Designing a minibinder against an Azonexaceae helix-turn-helix regulator

A tryptophan is the only aromatic residue in this site, which is otherwise dominated by arginines, lysines and asparagines. It belongs to the target, a helix-turn-helix transcriptional regulator from Azonexaceae. All structures and binding effects here are computed predictions, not measurements.

Target sequence: MTNNFLPETGFVREAQIIGRRGVTEEEAAHNREQIAKAVAAGDKKAISRARNKPTRARPPLPGVVPFSRCTWWNGVRSGKYPQPVKLGPNITAWRVEDIRALIDSIA

Starting binder, 93 residues: SEEERKREEEKKLAKEAVEIALEIVEFIEEAEDDDDVNQIADNFKEDIRDLLDENPELDPENIFEEIEKRTEEISKDDDSSPYLEYLWMQVEF

Predicted structure:
């Protein structure tokens, strides 16, 4: 009954597990403006930090566990939560069955 | 001595690098997904490379040794972020 948001088989990415807030177009546009201001000022440090913010809108995802990113990755590092699989360069994912097993163990 | 002065400058640079890393961890924790984390880590790597390039007379291995010591002390906290060590793995010293 729970976890209809996970596929039956396959892999899921971090945001499908712990969720993400999402980025509105208004927020993305603001962040693009901040980058432009930093570039115009020639401020190398400000450019670097402004580029750390998202520049494109993205829908929210609710996730399936109520963990912060820090909590999730500390658990992954310690072995408390399942180890990821690398599906490609910069593509980290988890086997769905491992996430289902985790959720079942919390119950 | 000049050796002692150089080591003190290496420690000072290591402290600055760790302060930058702690700030970047906050961006990672607020990132929307792991694609943003990848971009933040790339930006961090470039920032640290620039810091080292600005101090070519200092030995990167001595600086990294001091970074590791400081990182280990910070990581003793049960609430320590996993991203601090992750960030250092992105940088080649």
């Amino acid at each position: 009954m729970t976890n209809n948001f996970l596929p039956e088989t396959g892999f899921v990415r971090e945001a499908q597990i712990i969720g993400r807030r999402g980025v509105t177009e208004e927020e993305a546009a603001h962040n693009r403006e901040q980058i432009a201001k930093a570039v115009a000022a020639g401020d190398k440090k400000a450019i670097s930090r402004a580029r750390n913010k998202p520049t494109r809108a993205r829908p929210p995802l609710p996730g399936v566990v109520p963990f912060s990113r820090c909590t999730w990755w500390n658990g992954v590092r310690s072995g408390k939560y399942p180890q990821p699989v690398k599906l490609g360069p910069n593509i980290t994912a988890w086997r769905v069955e491992d996430i289902r097993a985790l959720i079942d163990s919390i119950a | 001595s000049e050796e002692e002065r150089k080591r003190e400058e290496e420690k000072k640079l290591a402290k600055e690098a760790v302060e930058i890393a702690l700030e970047i961890v906050e961006f990672i924790e607020e990132a929307e997904d792991d694609d943003d984390v990848n971009q933040i880590a790339d930006n961090f790597k470039e920032d640290i490379r620039d810091l080292l390039d600005e101090n070519p007379e200092l030995d990167p291995e001595n600086i990294f040794e001091e970074i590791e010591k400081r990182t280990e002390e910070i990581s003793k906290d049960d609430d320590s972020s996993p991203y601090l060590e992750y960030l250092w793995m992105q940088v080649e010293f």

Initially, binder acids at positions 32 to 36 pair with target arginines, helices 1 and 2 meet the target around Asn52, and helix 4 lies against its tryptophan, Trp73. Each trial mutates the incumbent, the best binder so far, and mutations carry forward only when they improve on it.

Trial 1. Following isoleucine 24 to lysine and proline 82 to methionine, the binder is predicted to bind more strongly. Ile24 only grazes target Asn52, whereas Lys24 hydrogen-bonds to target Ser48. Pro82 rests on target Cys70, Trp73 and Asn74; the longer, flexible Met82 lies against Trp73 and Arg77. Either mutation could be responsible, and both enter the new incumbent.

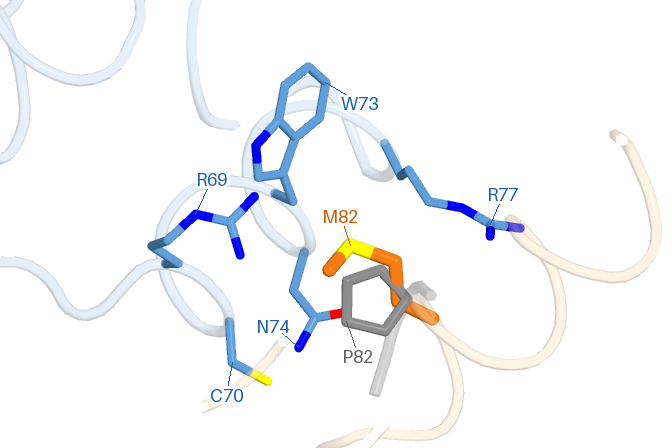
Proline 82 to methionine near target Trp73 and Arg77, with the old side chain gray, the new one orange and target residues blue. Here and below, any dashes link polar atoms that lie close in one sampled model; only those that persist from model to model count as bonds in the text.

Trial 2. Mutating glutamine 39 to tyrosine and asparagine 43 to glutamate seems to diminish predicted affinity sharply. Both original amides hydrogen-bond to the backbone of target Arg51, and Asn43 also bonds to target Asn52. The variant cannot be placed reliably, so blaming added bulk or lost amides is conjecture.

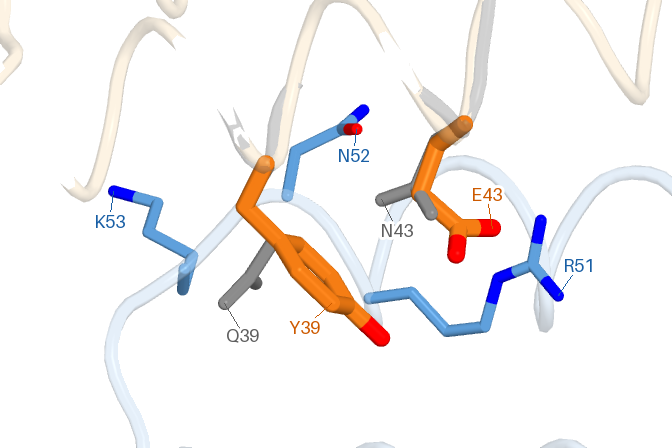
Glutamine 39 to tyrosine and asparagine 43 to glutamate, overlaid on the earlier pose beside target Arg51 and Asn52.

Trial 3. For lysine 24 to glutamate, the direction of predicted binding is steeply downward. The hydrogen bond to target Ser48 disappears and the binder sits differently. An acid looks attractive against such a basic target, but this spot may need lysine's reach or its hydrogen-bond donor.

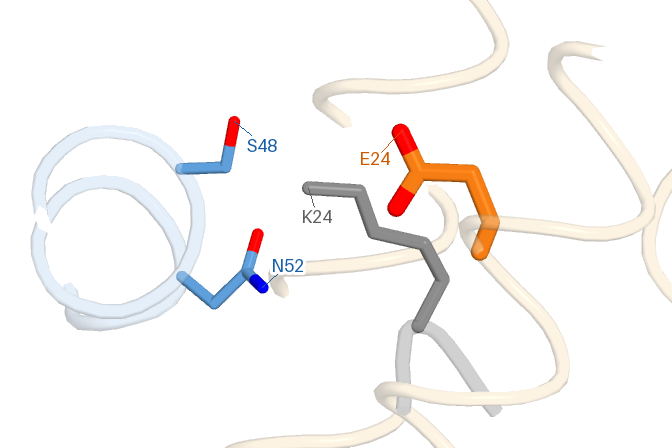
Lysine 24 to glutamate, with target Ser48 and Asn52.

Trial 4. Assessed with valine 37 to isoleucine, the binder is predicted to underperform the incumbent badly. Val37 brushes target Arg69, Ile37 makes no lasting contact, and binder Ile28 loses its backbone hydrogen bond to that arginine. There may be too little room for a larger branched side chain.

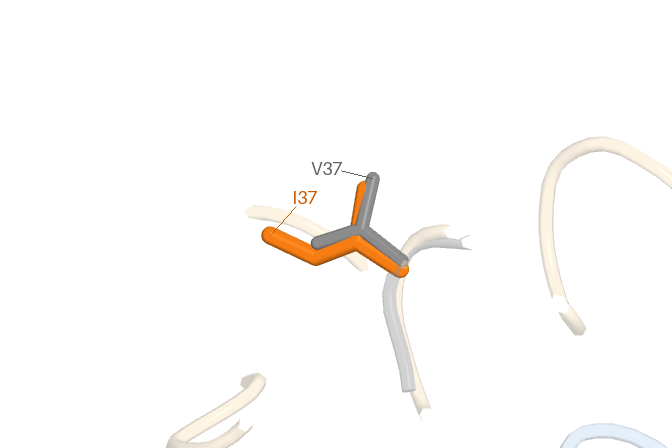
Valine 37 to isoleucine, with the old binder overlaid on the new pose and no target residue close enough to draw.

Trial 5. As for glutamate 23 to aspartate with lysine 24 to serine, the binder ends up binding far worse in the model. Glu23's salt bridge to target Arg49 and Lys24's bond to target Ser48 both vanish, and the pose changes. Both side chains are shorter, but this trial cannot separate their effects.

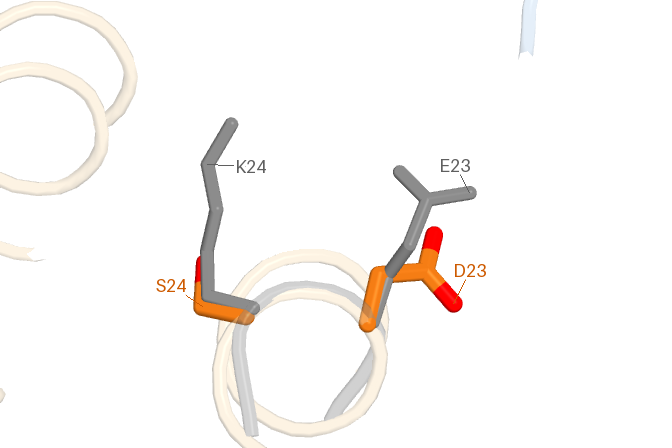
Glutamate 23 to aspartate and lysine 24 to serine, with the old binder on the new pose and no target residue in drawing range.

Trial 6. For the aspartate 47 to glycine variant, predicted binding strength shrinks. Glycine has no side chain to keep Asp47's hydrogen bond to target Ser48, and it may also loosen helix 2. Farther away, binder Glu32 loses its bond to the backbone of target Arg21.

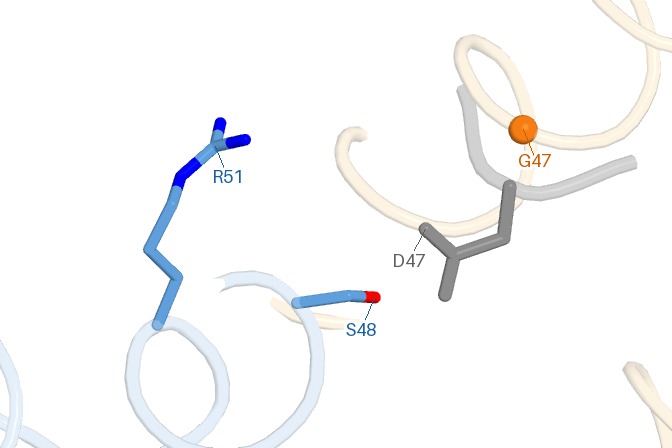
Aspartate 47 to glycine, with target Ser48 and Arg51.

Trial 7. Following glutamate 32 to tryptophan and methionine 82 to glutamine, the binder is expected to bind much more weakly. The pair removes the acid that meets target Arg21 and puts a polar group where Met82 covers target Trp73. No dependable pose emerges to show which matters more.

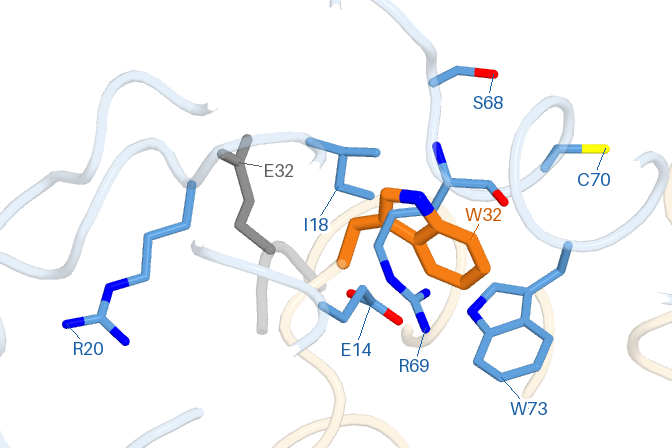
Glutamate 32 to tryptophan, overlaid on the earlier pose with target Glu14, Arg20 and Arg69.

Trial 8. Mutating aspartate 50 to tyrosine and aspartate 79 to asparagine seems to diminish computed affinity. Asp50's salt bridge with target Lys44 becomes simple packing, while position 79 still only skims target Cys70 and Asn74, and now Arg77. Binder Ile28 also loses its bond to target Arg69. Removing negative charge plausibly weakens attraction to this basic surface.

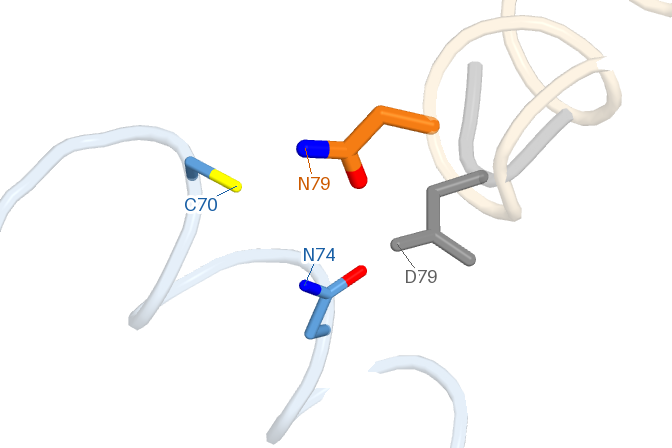
Aspartate 79 to asparagine near target Cys70 and Asn74, with the old binder on the new pose.

Trial 9. With glutamate 23 to aspartate and phenylalanine 27 to aspartate, predicted binding heads sharply downward. In the incumbent, Glu23 pairs with target Arg49 and Phe27 spreads across target Arg49, Asn52 and Lys53. The variant's placement is uncertain, but a small carboxylate probably cannot replace the ring's broad surface.

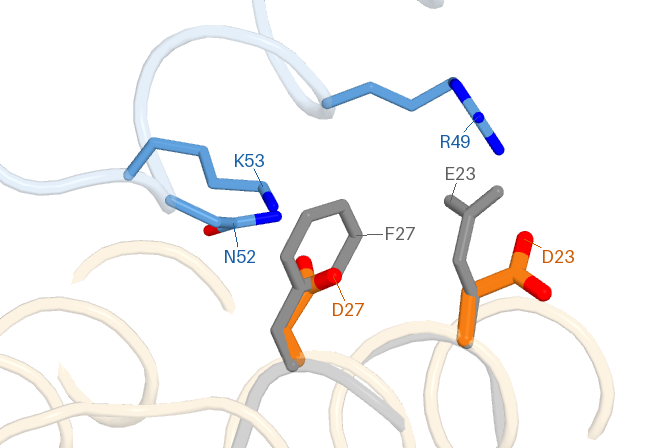
Glutamate 23 and phenylalanine 27 to aspartate, overlaid on the earlier pose beside target Arg49, Asn52 and Lys53.

Trial 10. Assessed with glutamate 32 to serine and valine 37 to serine, the binder is predicted to perform like the incumbent, which stays. Position 32 trades its contacts with target Arg20 and Arg21 for a hydrogen bond to the backbone of target Gly22, and Ser37 bonds to target Arg69. Gains and losses may cancel.

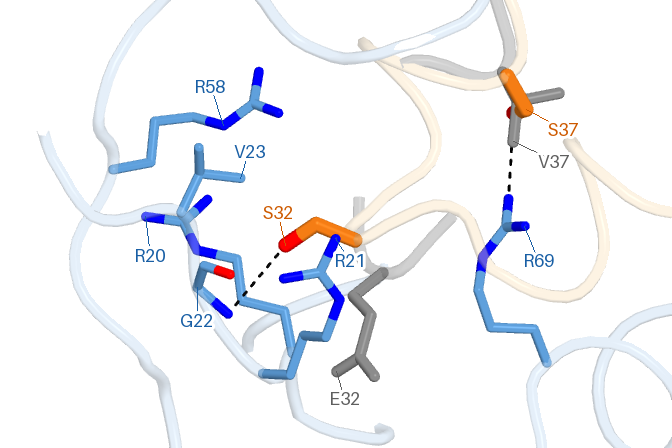
Glutamate 32 and valine 37 to serine, with target Arg21, Gly22 and Arg69.

Trial 11. As for asparagine 43 to aspartate, predicted binding ends up far worse. Asn43 bonds to target Asn52 and the Arg51 backbone, whereas the variant has no trustworthy pose. Aspartate has nearly the same shape but is charged and cannot donate a side-chain hydrogen bond, suggesting that the amide itself matters.

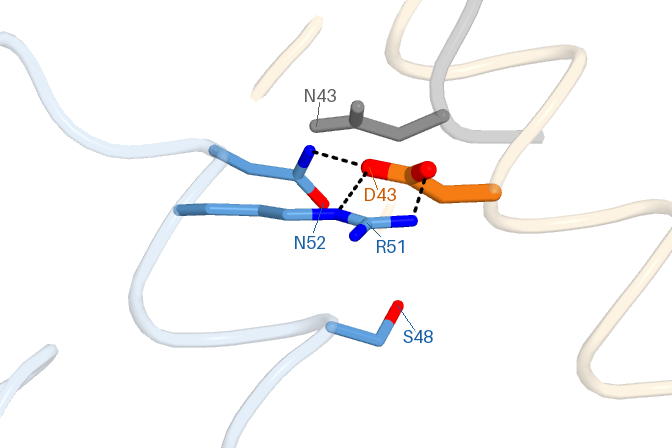
Asparagine 43 to aspartate, with target Ser48, Arg51 and Asn52.

Trial 12. For the methionine 82 to histidine variant, modelled binding strength shrinks greatly. Packing against target Trp73 and Arg77 gives way to glancing contact with Cys70 and Asn74 in a different pose. A rigid, polar ring probably fits the tryptophan less well than a pliable, nonpolar chain.

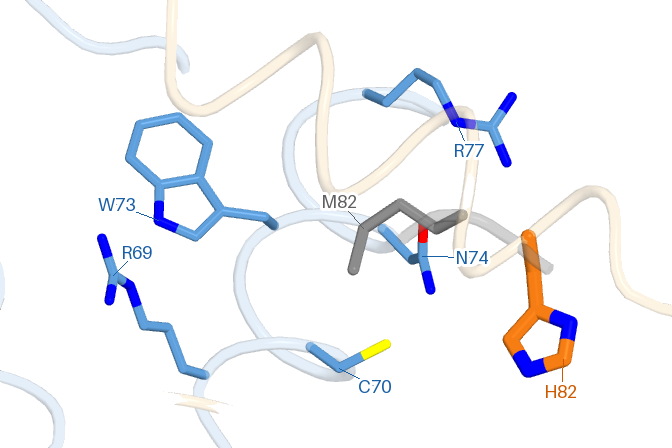
Methionine 82 to histidine, with target Cys70, Trp73, Asn74 and Arg77.

Trial 13. Following glutamate 23 to aspartate alone, the binder is predicted to bind more strongly and becomes the incumbent. Both acids lie against target Arg49 and form a salt bridge with it, so the contacts don't explain the gain. The losses in trials 5 and 9 now point to Ser24 and Asp27, alone or in combination with Asp23.

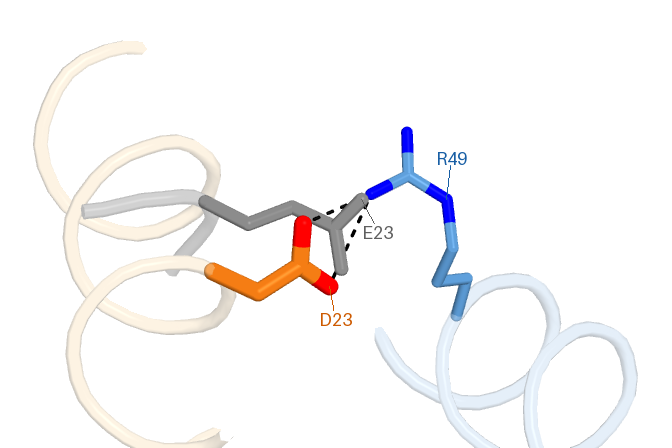
Glutamate 23 to aspartate, beside target Arg49.

Trial 14. Mutating isoleucine 28 to asparagine and aspartate 36 to serine seems to cut predicted affinity severely. Ile28 bonds to target Arg69 through its backbone, which asparagine could also do, but serine cannot reproduce Asp36's salt bridge with target Arg58. Without a reliable pose, neither mutation can be singled out.

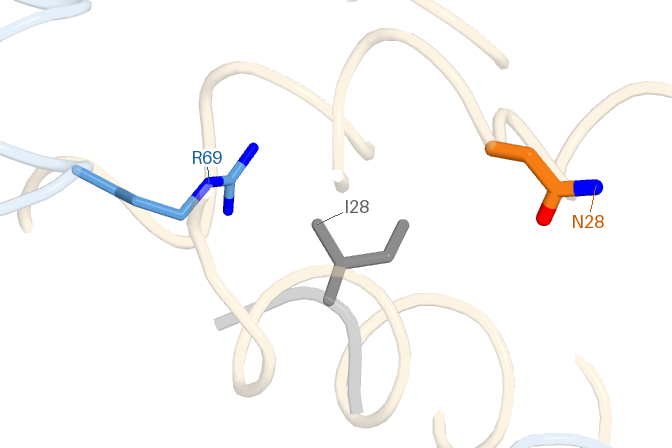
Isoleucine 28 to asparagine, overlaid on the earlier pose beside target Arg69.

Trial 15. For aspartate 23 to tryptophan plus aspartate 50 to tryptophan, the computed direction of binding is steeply downward. Asp23 pairs with target Arg49, while Asp50 only grazes target Lys44 in this incumbent. The variant finds no convincing placement, perhaps because bulky neutral rings replace acids facing positive charges.

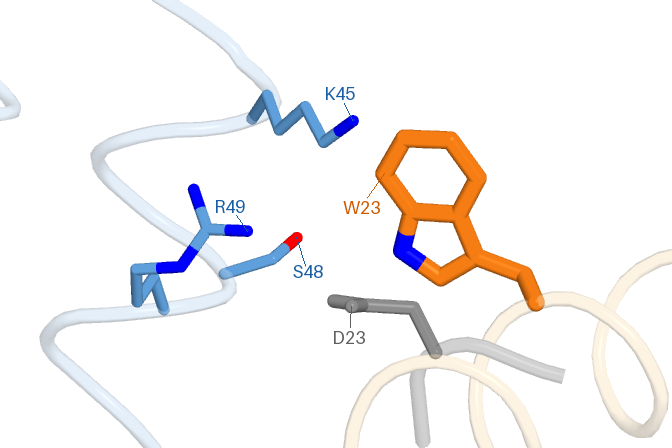
Aspartate 23 to tryptophan, with target Lys45, Ser48 and Arg49.

Trial 16. Assessed with alanine 31 to serine and isoleucine 40 to leucine, the binder is predicted to fall far short of the incumbent. Ala31 lightly touches target Arg69, and Ile40 rests on target Asn52. The new contacts cannot be established, leaving the cost of these modest mutations unexplained.

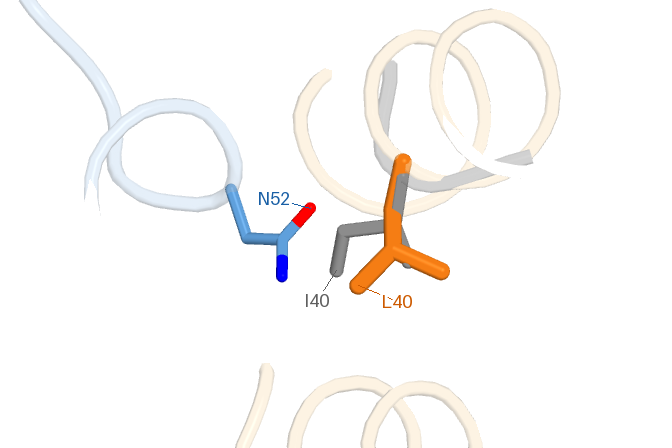
Isoleucine 40 to leucine, overlaid on the earlier pose beside target Asn52.

Trial 17. As for glutamate 61 to serine, the binder is expected to bind about as well as before, and the incumbent stays. This helix 3 position has no persistent target contact with either side chain. Binder Ile28's bond to target Arg69 drops out without evident cost.

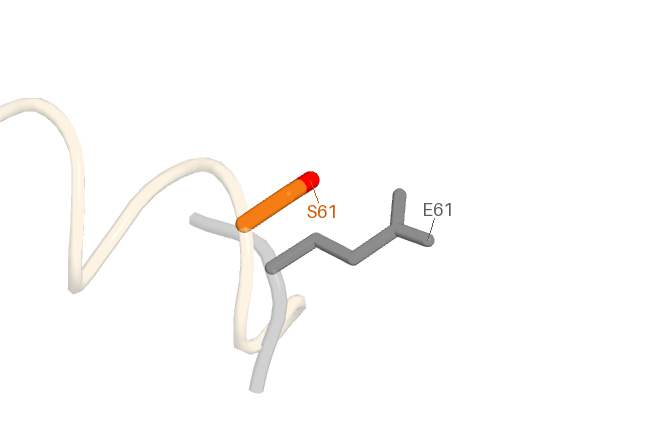
Glutamate 61 to serine, with no target residue near enough to draw.

Trial 18. For the variant combining glutamate 61 to serine with tyrosine 83 to phenylalanine, predicted binding strength grows, and both mutations carry forward. Tyr83 only brushes target Arg69, whereas Phe83 settles against Arg69 and Cys70. Binder Glu32 also gains contacts with target Gly22 and Val23. Since Ser61 alone is neutral, Phe83 is the likely cause, perhaps because the ring seats better without its hydroxyl.

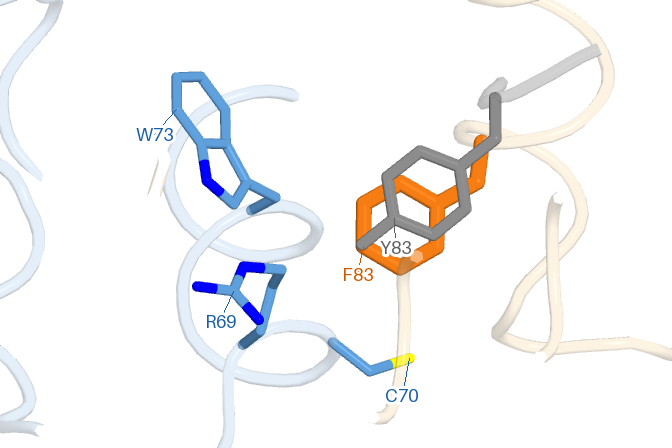
Tyrosine 83 to phenylalanine, with target Arg69, Cys70 and Trp73.

Trial 19. Following aspartate 36 to alanine and aspartate 79 to serine, the binder is predicted to bind much more weakly. Asp36 touches target Pro54 and pairs with Arg58, while Asp79's backbone bonds to target Asn74. The variant's pose is unresolved; the lost salt bridge is a plausible cause, but is not isolated.

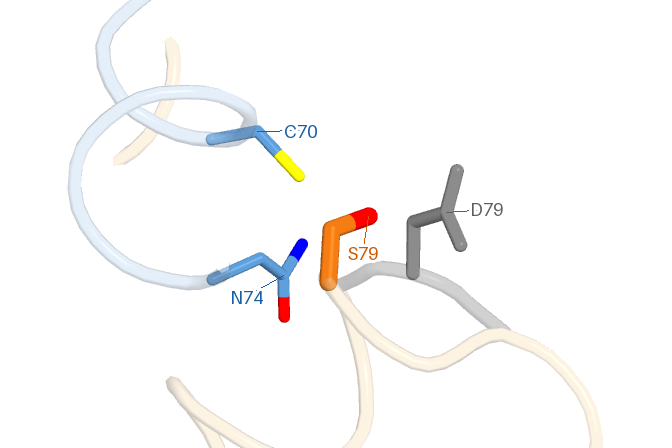
Aspartate 79 to serine, overlaid on the earlier pose beside target Cys70 and Asn74.

The best design is the one from trial 18, carrying Asp23, Lys24, Ser61, Met82 and Phe83. It is predicted to bind far better than the start, with a confidently modelled interface.

Final sequence: SEEERKREEEKKLAKEAVEIALDKVEFIEEAEDDDDVNQIADNFKEDIRDLLDENPELDPSNIFEEIEKRTEEISKDDDSSMFLEYLWMQVEF

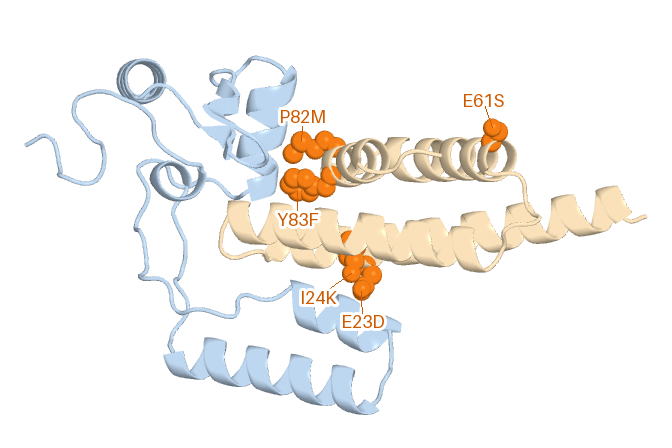
The final complex, with the target pale blue, the binder pale orange and side chains that differ from the start as orange spheres.

The predictions favor acids placed opposite the target's basic residues: binder Asp23 at Arg49, positions 32 to 36 at Arg13, Arg20 and Arg58, and Asp50 at Lys44. Around target Ser48, Arg51 and Asn52, they favor specific hydrogen bonding from binder Lys24, Asn43 and Asp47. Nonpolar binder side chains supply the packing, with Phe27 and Ile40 at target Asn52, flexible Met82 on target Trp73, and Phe83 against target Arg69 and Cys70.

In the binder, the predictions argue against acids at 24 or 43, isoleucine at 37, glycine at 47 and histidine at 82. They also favor keeping Phe27 and Asp36, though that evidence comes only from paired mutations. Negative charge appears to suit this target where it meets a positive partner without displacing a hydrogen-bond donor or a packing surface.